# Editing a minibinder against ribosomal protein L25

The target is bacterial 50S ribosomal protein L25.

Target sequence: MKEVSIQATERIKKPGKFREKGFVPGVLYGDNIAATTSVKFEELALKKVLTDHGSNAKLWIEFNNNRKFGFIKAVQKDAITGRVIHIDVHLVSKEDDLRLEIPIVFKGEDDLKLRQLQLQVYKSEITVFGKMDLMVDAIYVDVSEKMLGDTITLNDLNFDKQLKVSEKEDEVYGIISNLRIQPTDTAAVDPI

Starting binder: PSEEERYLVIIEFRGEVPGLITPSPKDLEKQVEEYGDENTRELYREAMNSDEPFTITIRRLSR

Predicted starting complex, target first:
Amino acid sequence: MKEVSIQATERIKKPGKFREKGFVPGVLYGDNIAATTSVKFEELALKKVLTDHGSNAKLWIEFNNNRKFGFIKAVQKDAITGRVIHIDVHLVSKEDDLRLEIPIVFKGEDDLKLRQLQLQVYKSEITVFGKMDLMVDAIYVDVSEKMLGDTITLNDLNFDKQLKVSEKEDEVYGIISNLRIQPTDTAAVDPI
Amino acid sequence: PSEEERYLVIIEFRGEVPGLITPSPKDLEKQVEEYGDENTRELYREAMNSDEPFTITIRRLSR
Repeated sequence: MKEVSIQATERIKKPGKFREKGFVPGVLYGDNIAATTSVKFEELALKKVLTDHGSNAKLWIEFNNNRKFGFIKAVQKDAITGRVIHIDVHLVSKEDDLRLEIPIVFKGEDDLKLRQLQLQVYKSEITVFGKMDLMVDAIYVDVSEKMLGDTITLNDLNFDKQLKVSEKEDEVYGIISNLRIQPTDTAAVDPI
Repeated sequence: PSEEERYLVIIEFRGEVPGLITPSPKDLEKQVEEYGDENTRELYREAMNSDEPFTITIRRLSR
């Protein structure tokens, strides 16, 4: 696995908006730290991490000539510009077991609609325990070729088997059902 | 324990099979209204107003 790292610089928490050009404010917490540590990250470096690894990225934080491992817990973005205005990073040991909720991303729903089918989603996340090294940002499930009456279960989810799943064996994440004719309240149906 | 009961309800009528997950197997009309999507509610009403046979399957899921 390629190691991802970013520099963090300690900052003095001030009232009001953070206004240092080229930097994004954040906090580090966890891993036996008694209090949160206010830091800042270079905006371009942070954007690259988020683009390459998503908003649940696992990475090394280089801080005060030390390296601490963690994952991005929360990303706050400006609703108008879309720029990142704050991030939370949870520090952990890479070898410690963690409990995380990993999102499920369903792909192929448009293909279902072409076949007059739909996916009824009941649960779009899975809780896992395991070492941080084994965690992924999302689990993708392709439903494009699913058949009427199929359910989406744990067997449809592709994840490292070394992760321990904190999910019920008979959990149902969705079902493939008929798409009924409805009033046109969806703006677009792809041609073809 | 604080775990709630969960039931998978599948309605089979005229070749359609919509479903819902609900905390109770009782008073299905209310459960379908509260927990079903619009297609499921429509099919349930059609089935209940029809003289044709239909099937409702209720499966209790693990807590």

Every structure and binding change described here is a computational prediction, unconfirmed by measurement.

1. True or false: histidine in place of the binder's Arg6, with tryptophan in place of Arg63, changes binding very little. False; predicted binding deteriorates. Both positions lie in loops, and each gives up a positive charge. Neither design settles reliably on the target, so contacts cannot explain the drop. The starting binder remains the template, the best design so far.

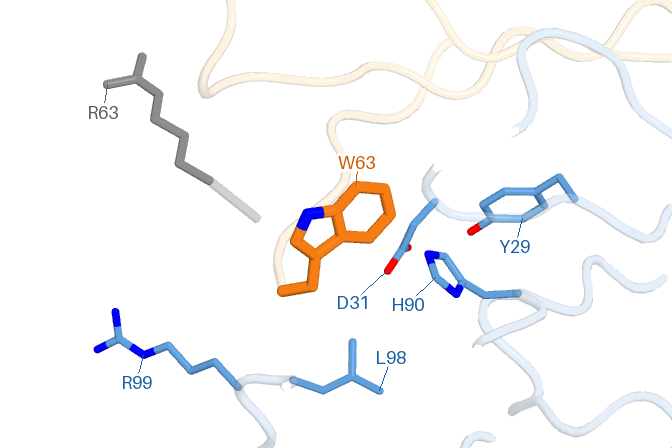
Tryptophan (new side chain, orange) in place of Arg63 (old, gray), with the old binder laid onto the new pose and target Tyr29, Asp31, His90, Leu98 and Arg99 in blue. Only one of the repeated predictions is pictured each time, with dashes for its possible hydrogen bonds; the text counts only contacts that most of the models share.

2. With histidine in place of Pro18 and tryptophan in place of Leu20, is the binder worse than the template? No, it is predicted to be better, and becomes the new template. A credible pose appears, with both residues on the binder's second strand. His18 rests against target Ser177 and Arg180 and hydrogen-bonds to the backbone of Asn178, while Trp20's backbone bonds to target Tyr122. Removing proline, which fits poorly in strands, may help, though this trial cannot separate the edits.

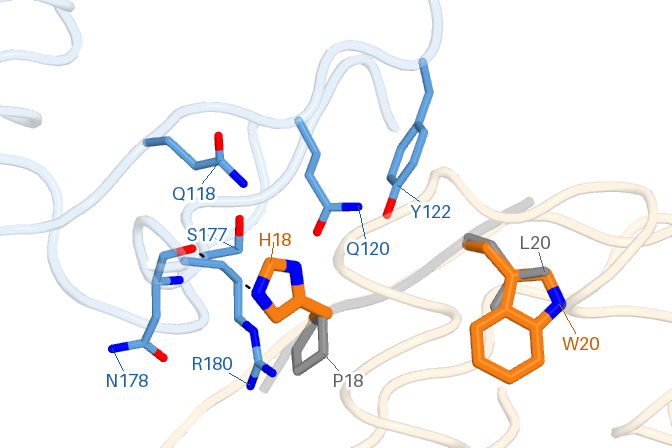
Histidine in place of Pro18 and tryptophan in place of Leu20, with target Tyr122, Ser177, Asn178 and Arg180.

3. After valine in place of both Leu8 and Ile21, and alanine in place of Glu46, does the binder bind more or less avidly? Less avidly, the prediction suggests, and its position becomes uncertain. In the template, the strand residues Leu8 and Ile21 press against target Tyr122, with Leu8 also reaching Val172. Glu46, on the second helix, forms a salt bridge with target Arg180. Shorter side chains or the missing charge could be responsible.

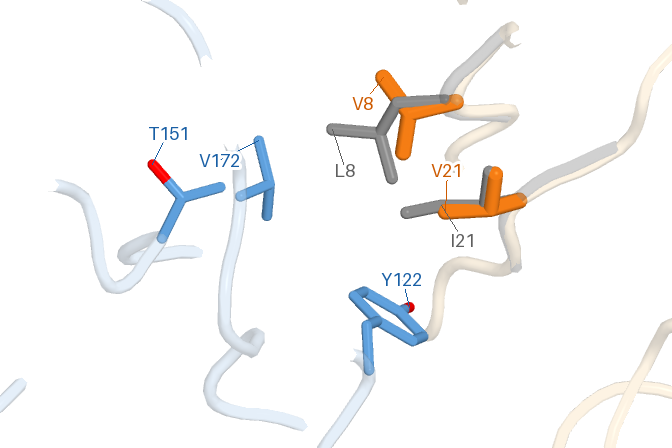
Valine in place of Leu8 and Ile21, laid onto the template's pose, with target Tyr122, Thr151 and Val172.

4. What would you expect from leucine in place of Val17, aspartate in place of Glu46 and valine in place of Leu61? Expect roughly unchanged binding, so the template stays. Leu17, on the second strand, keeps valine's contact with target Leu148 and its backbone bonds to Asn178, and also touches Gly149. Asp46 still pairs with target Arg180, and Val61 still meets target Val172. Binder Ser62 loses a hydrogen bond to target Asp170, but preserving each side chain's character seems to preserve most of the interface.

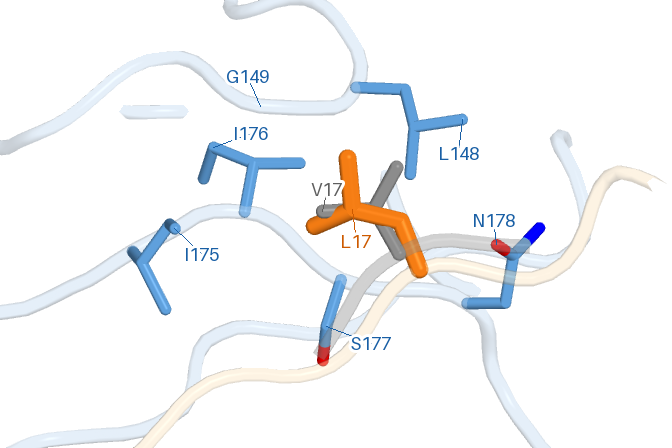
Leucine in place of Val17, with target Leu148, Gly149 and Asn178.

5. Which binds more tightly, the template or a variant with histidine in place of Asn39 and lysine in place of Ser62? The template is predicted to, and the variant has no dependable pose. Asn39, on the second helix, lies against target Arg180 and hydrogen-bonds to Gln182. Ser62, in the tail, bonds to target Asp170 and touches Lys168. Either larger replacement might fit poorly, and lysine could also be repelled by the target's Lys168.

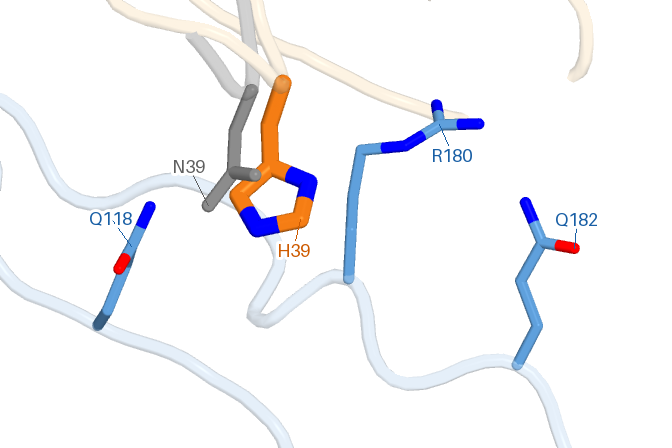
Histidine in place of Asn39, with target Gln118, Arg180 and Gln182.

6. Is phenylalanine in place of His18 expected to be affinity-enhancing or affinity-reducing? It is expected to be reducing on this template. Phenylalanine offers a ring that could lie against target Ser177 and Arg180, but lacks the nitrogens that let histidine bond to the backbone of target Asn178. With no reliable pose for the variant, it is unclear whether that difference matters.

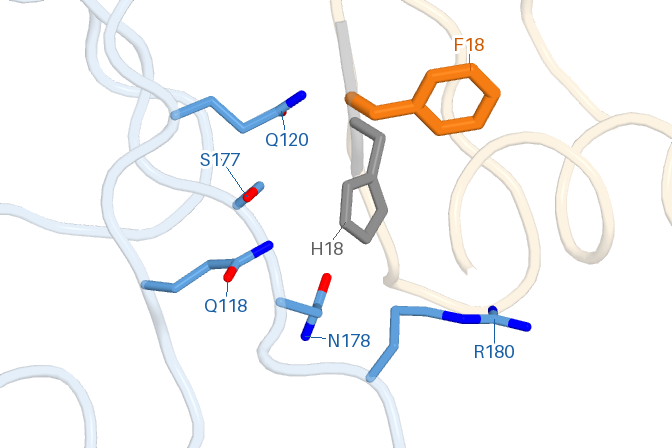
Phenylalanine in place of His18, laid onto the template's pose, with target Ser177, Asn178 and Arg180.

7. True or false: leucine in place of Val17, methionine in place of Glu42 and isoleucine in place of Glu46 together change binding very little. False; computed binding deteriorates, and the pose becomes doubtful. Both glutamates reach from the second helix to form salt bridges with target Arg180, which neither hydrophobic replacement can do. Since Leu17 was tolerated in trial 4, the lost charges are the likelier cause.

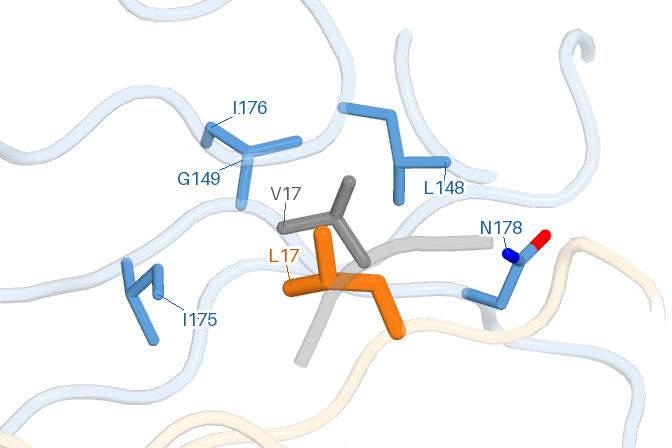
Leucine in place of Val17, with target Leu148, Gly149, Ile175 and Asn178.

8. Is a variant with tyrosine in place of Leu8, phenylalanine in place of His18 and glutamine in place of Leu43 worse than the template? Yes, it is predicted to be far worse, with no trustworthy pose. Phe18 alone was already unfavorable on this template. Tyrosine may also crowd Leu8's spot against target Tyr122 and Val172. Leu43 only grazes target Arg180, so a polar glutamine there might instead unsettle the binder's second helix.

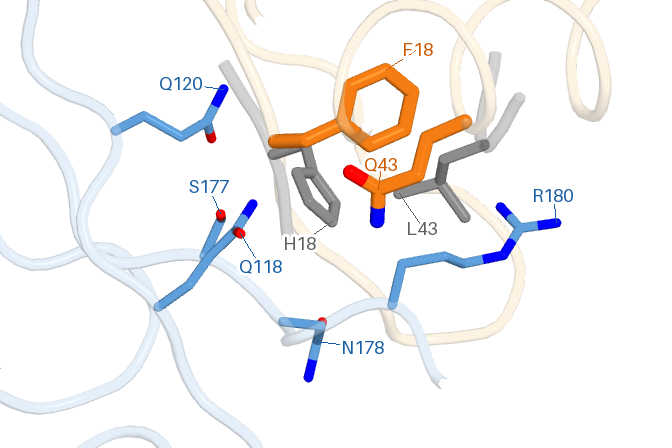
Phenylalanine in place of His18 and glutamine in place of Leu43, with target Ser177, Asn178 and Arg180.

9. After aspartate in place of Arg63, does the binder bind more or less avidly? Less avidly, according to the prediction, and it no longer docks convincingly. This last residue of the binder bonds to target Lys168 through its backbone, which aspartate could also do, so that contact does not explain the loss. Repulsion from target Asp170 and Glu171 is one possibility.

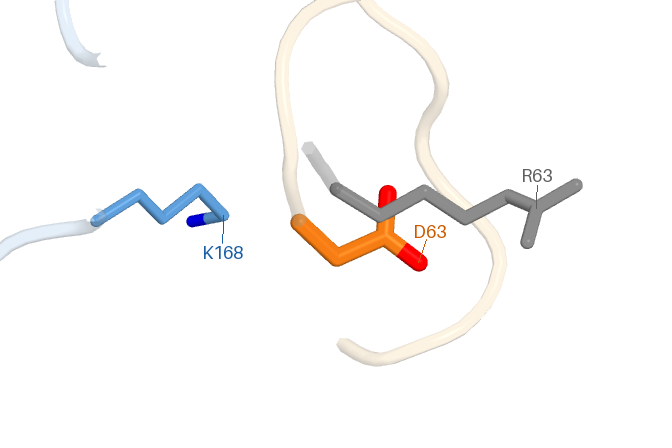
Aspartate in place of Arg63, with target Lys168.

10. What would you expect from isoleucine in place of Val17, lysine in place of Glu46 and alanine in place of Ser62? Expect much weaker binding, with no well-defined pose. Isoleucine is a modest enlargement beside target Leu148, while alanine removes the hydroxyl that bonds to target Asp170. Lysine puts a positive charge where glutamate paired with target Arg180. That reversal is the leading suspect, although it is not tested alone.

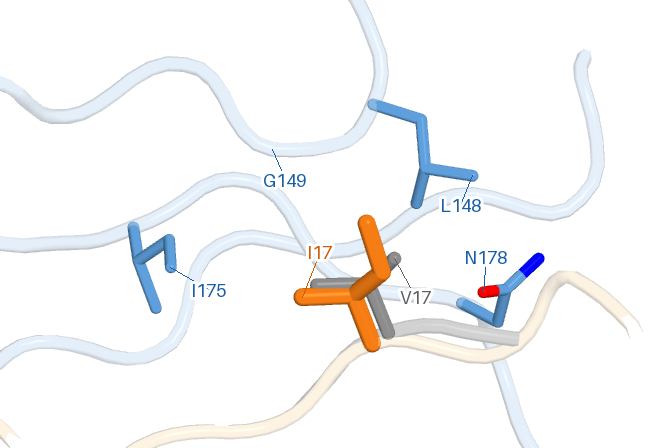
Isoleucine in place of Val17, laid onto the template's pose, with target Leu148, Gly149, Ile175 and Asn178.

11. Which binds more tightly, the template or a variant with threonine in place of Glu16? The prediction favors the template, and leaves the variant's placement uncertain. From the second strand, Glu16 lies against target Asn178 and forms a salt bridge with Arg180. Threonine suits strands but is short and neutral, so this single edit suggests that reach, negative charge or both matter here.

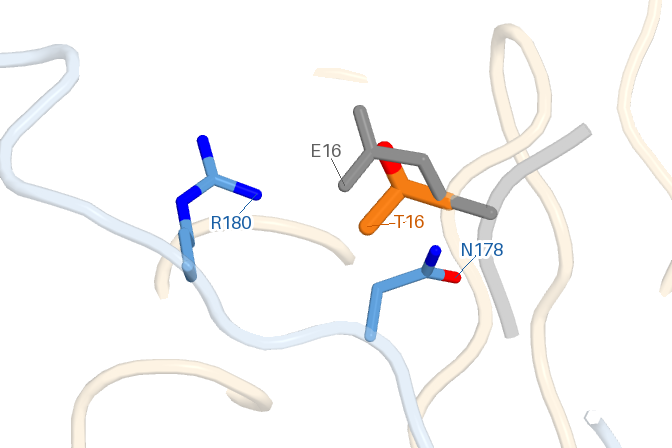
Threonine in place of Glu16, with target Asn178 and Arg180.

12. Is leucine in place of Trp20 expected to be affinity-enhancing or affinity-reducing? It is expected to be enhancing, and the variant becomes the template. Both residues make the same backbone hydrogen bond to target Tyr122, so the contacts leave the gain unexplained. The template now differs from the starting binder only by His18, which shows that this edit improves the prediction without tryptophan.

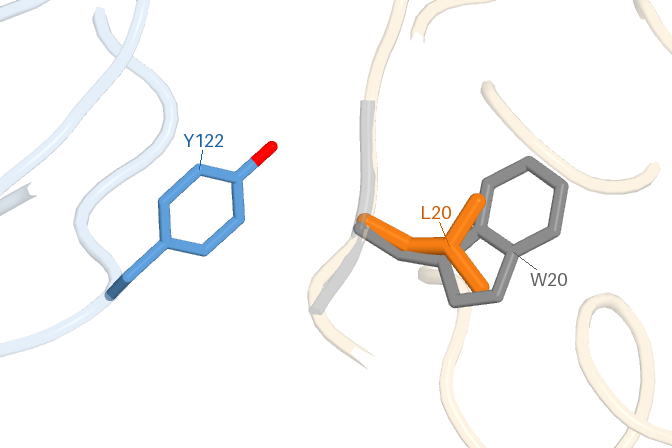
Leucine in place of Trp20, with target Tyr122.

13. True or false: methionine in place of Pro1 changes binding very little. True, as far as the prediction goes. Neither residue makes lasting contact with the target from this loop at the start of the chain, which probably explains the indifference. The template keeps proline.

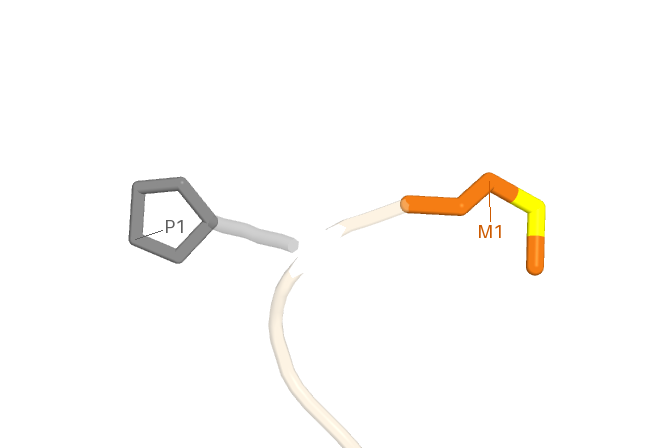
Methionine in place of Pro1, with the old binder laid onto the new pose and no target residue close enough to draw.

14. Is a variant with lysine in place of Glu33 worse than the template? No, it is predicted to be about equivalent, and the edit is not kept. This position on the first helix has no stable target contact with either residue. Even a charge reversal seems to matter little away from the interface.

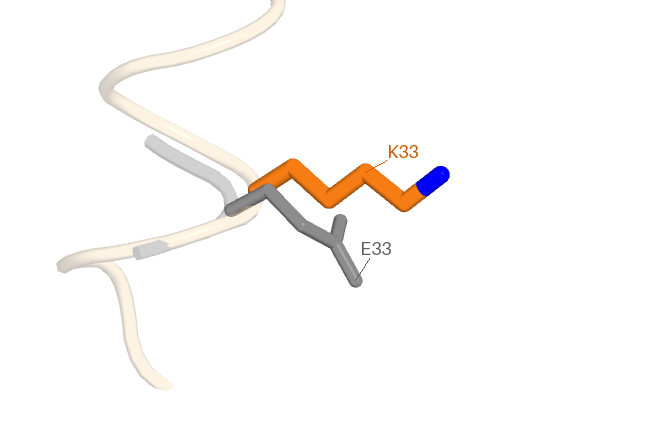
Lysine in place of Glu33, with no target residue close enough to draw.

15. After lysine in place of Leu43, does the binder bind more or less avidly? Less avidly, in the model. Leucine's light touch on target Arg180 disappears, and the effect spreads: binder Glu16 loses its salt bridge to that arginine, and His18 stops resting against target Ser177 and Arg180. The leucine may help organize this patch, with lysine's positive charge adding to the disturbance.

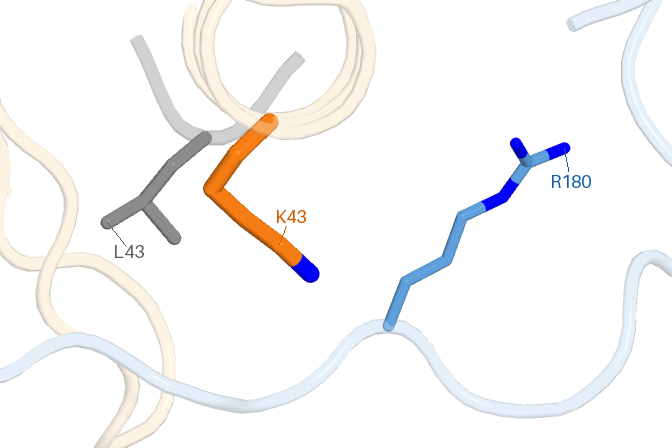
Lysine in place of Leu43, with target Arg180.

16. What would you expect from lysine in place of both Ile10 and Arg14, with phenylalanine in place of His18? Expect much stronger binding; all three edits enter the template. On the first strand, Lys10 keeps isoleucine's contact with target Ile175 and adds a hydrogen bond to the backbone of Gly149. Loop position 14 has no persistent target contact before or after. Phe18 gives up histidine's hydrogen bond but lies against target Ser177, Asn178 and Arg180. Phenylalanine alone was unfavorable in trial 6, when Trp20 was present, so its effect may depend on the rest of the sequence. No single edit can be credited.

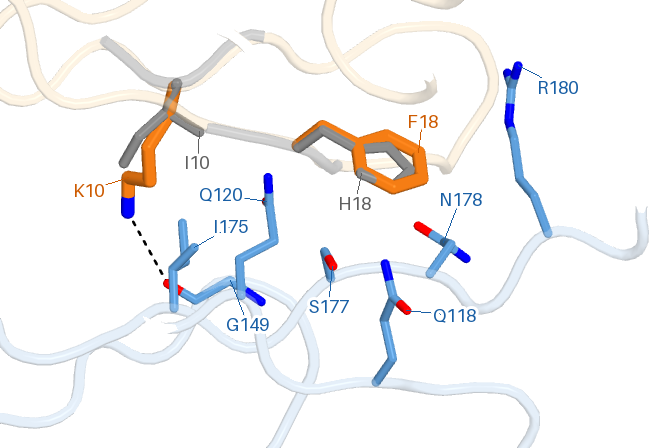
Phenylalanine in place of His18 and lysine in place of Ile10, with target Gly149, Ile175, Ser177, Asn178 and Arg180.

This last variant is the best overall, with a confidently modelled interface and far better predicted binding than the starting binder. It differs from the start at Lys10, Lys14 and Phe18.

Final binder: PSEEERYLVKIEFKGEVFGLITPSPKDLEKQVEEYGDENTRELYREAMNSDEPFTITIRRLSR

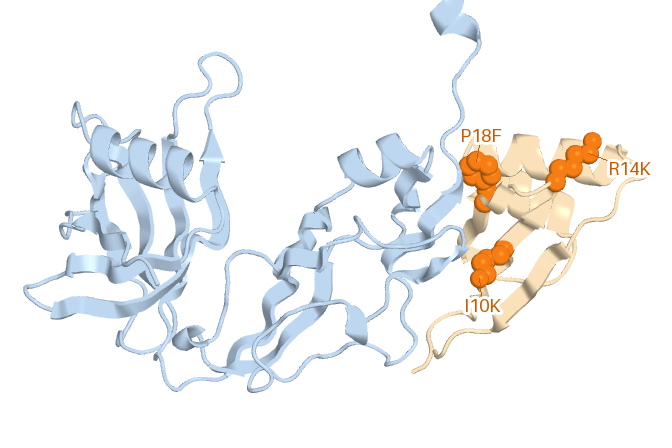
The final complex, with the target pale blue, the binder pale orange and the side chains that differ from the start as orange spheres.

What does this target want? The predictions favor a binder strand anchored by backbone hydrogen bonds, from Val17 to target Asn178, from Gly19 to target Gln120 and Tyr122, and from Leu20 to target Tyr122. They favor a ring over proline at position 18, and leucine over tryptophan at 20. Target Arg180 is best served by acidic side chains at binder positions 16, 42 and 46, with aspartate tolerated at 46 and leucine retained at 43.

Around that center, the favored design sets hydrophobic Val17, Ile21 and Leu61 against target Leu148, Tyr122 and Val172, respectively. Binder Lys10 offers a long chain to target Ile175 and a hydrogen bond to Gly149, while binder Arg6 pairs with target Glu171. Small polar side chains supply further hydrogen bonds: Asp37 and Thr40 to target Gln120, Asn39 to target Gln182, and Ser62 to target Asp170.

The predictions argue against removing acids or adding positive charge beside target Arg180, and against aspartate at binder position 63. Variants that shrank Leu8 and Ile21 or replaced Asn39 and Ser62 also fared worse, though those edits came in groups. The edits at positions 1 and 33, away from the target, made little predicted difference.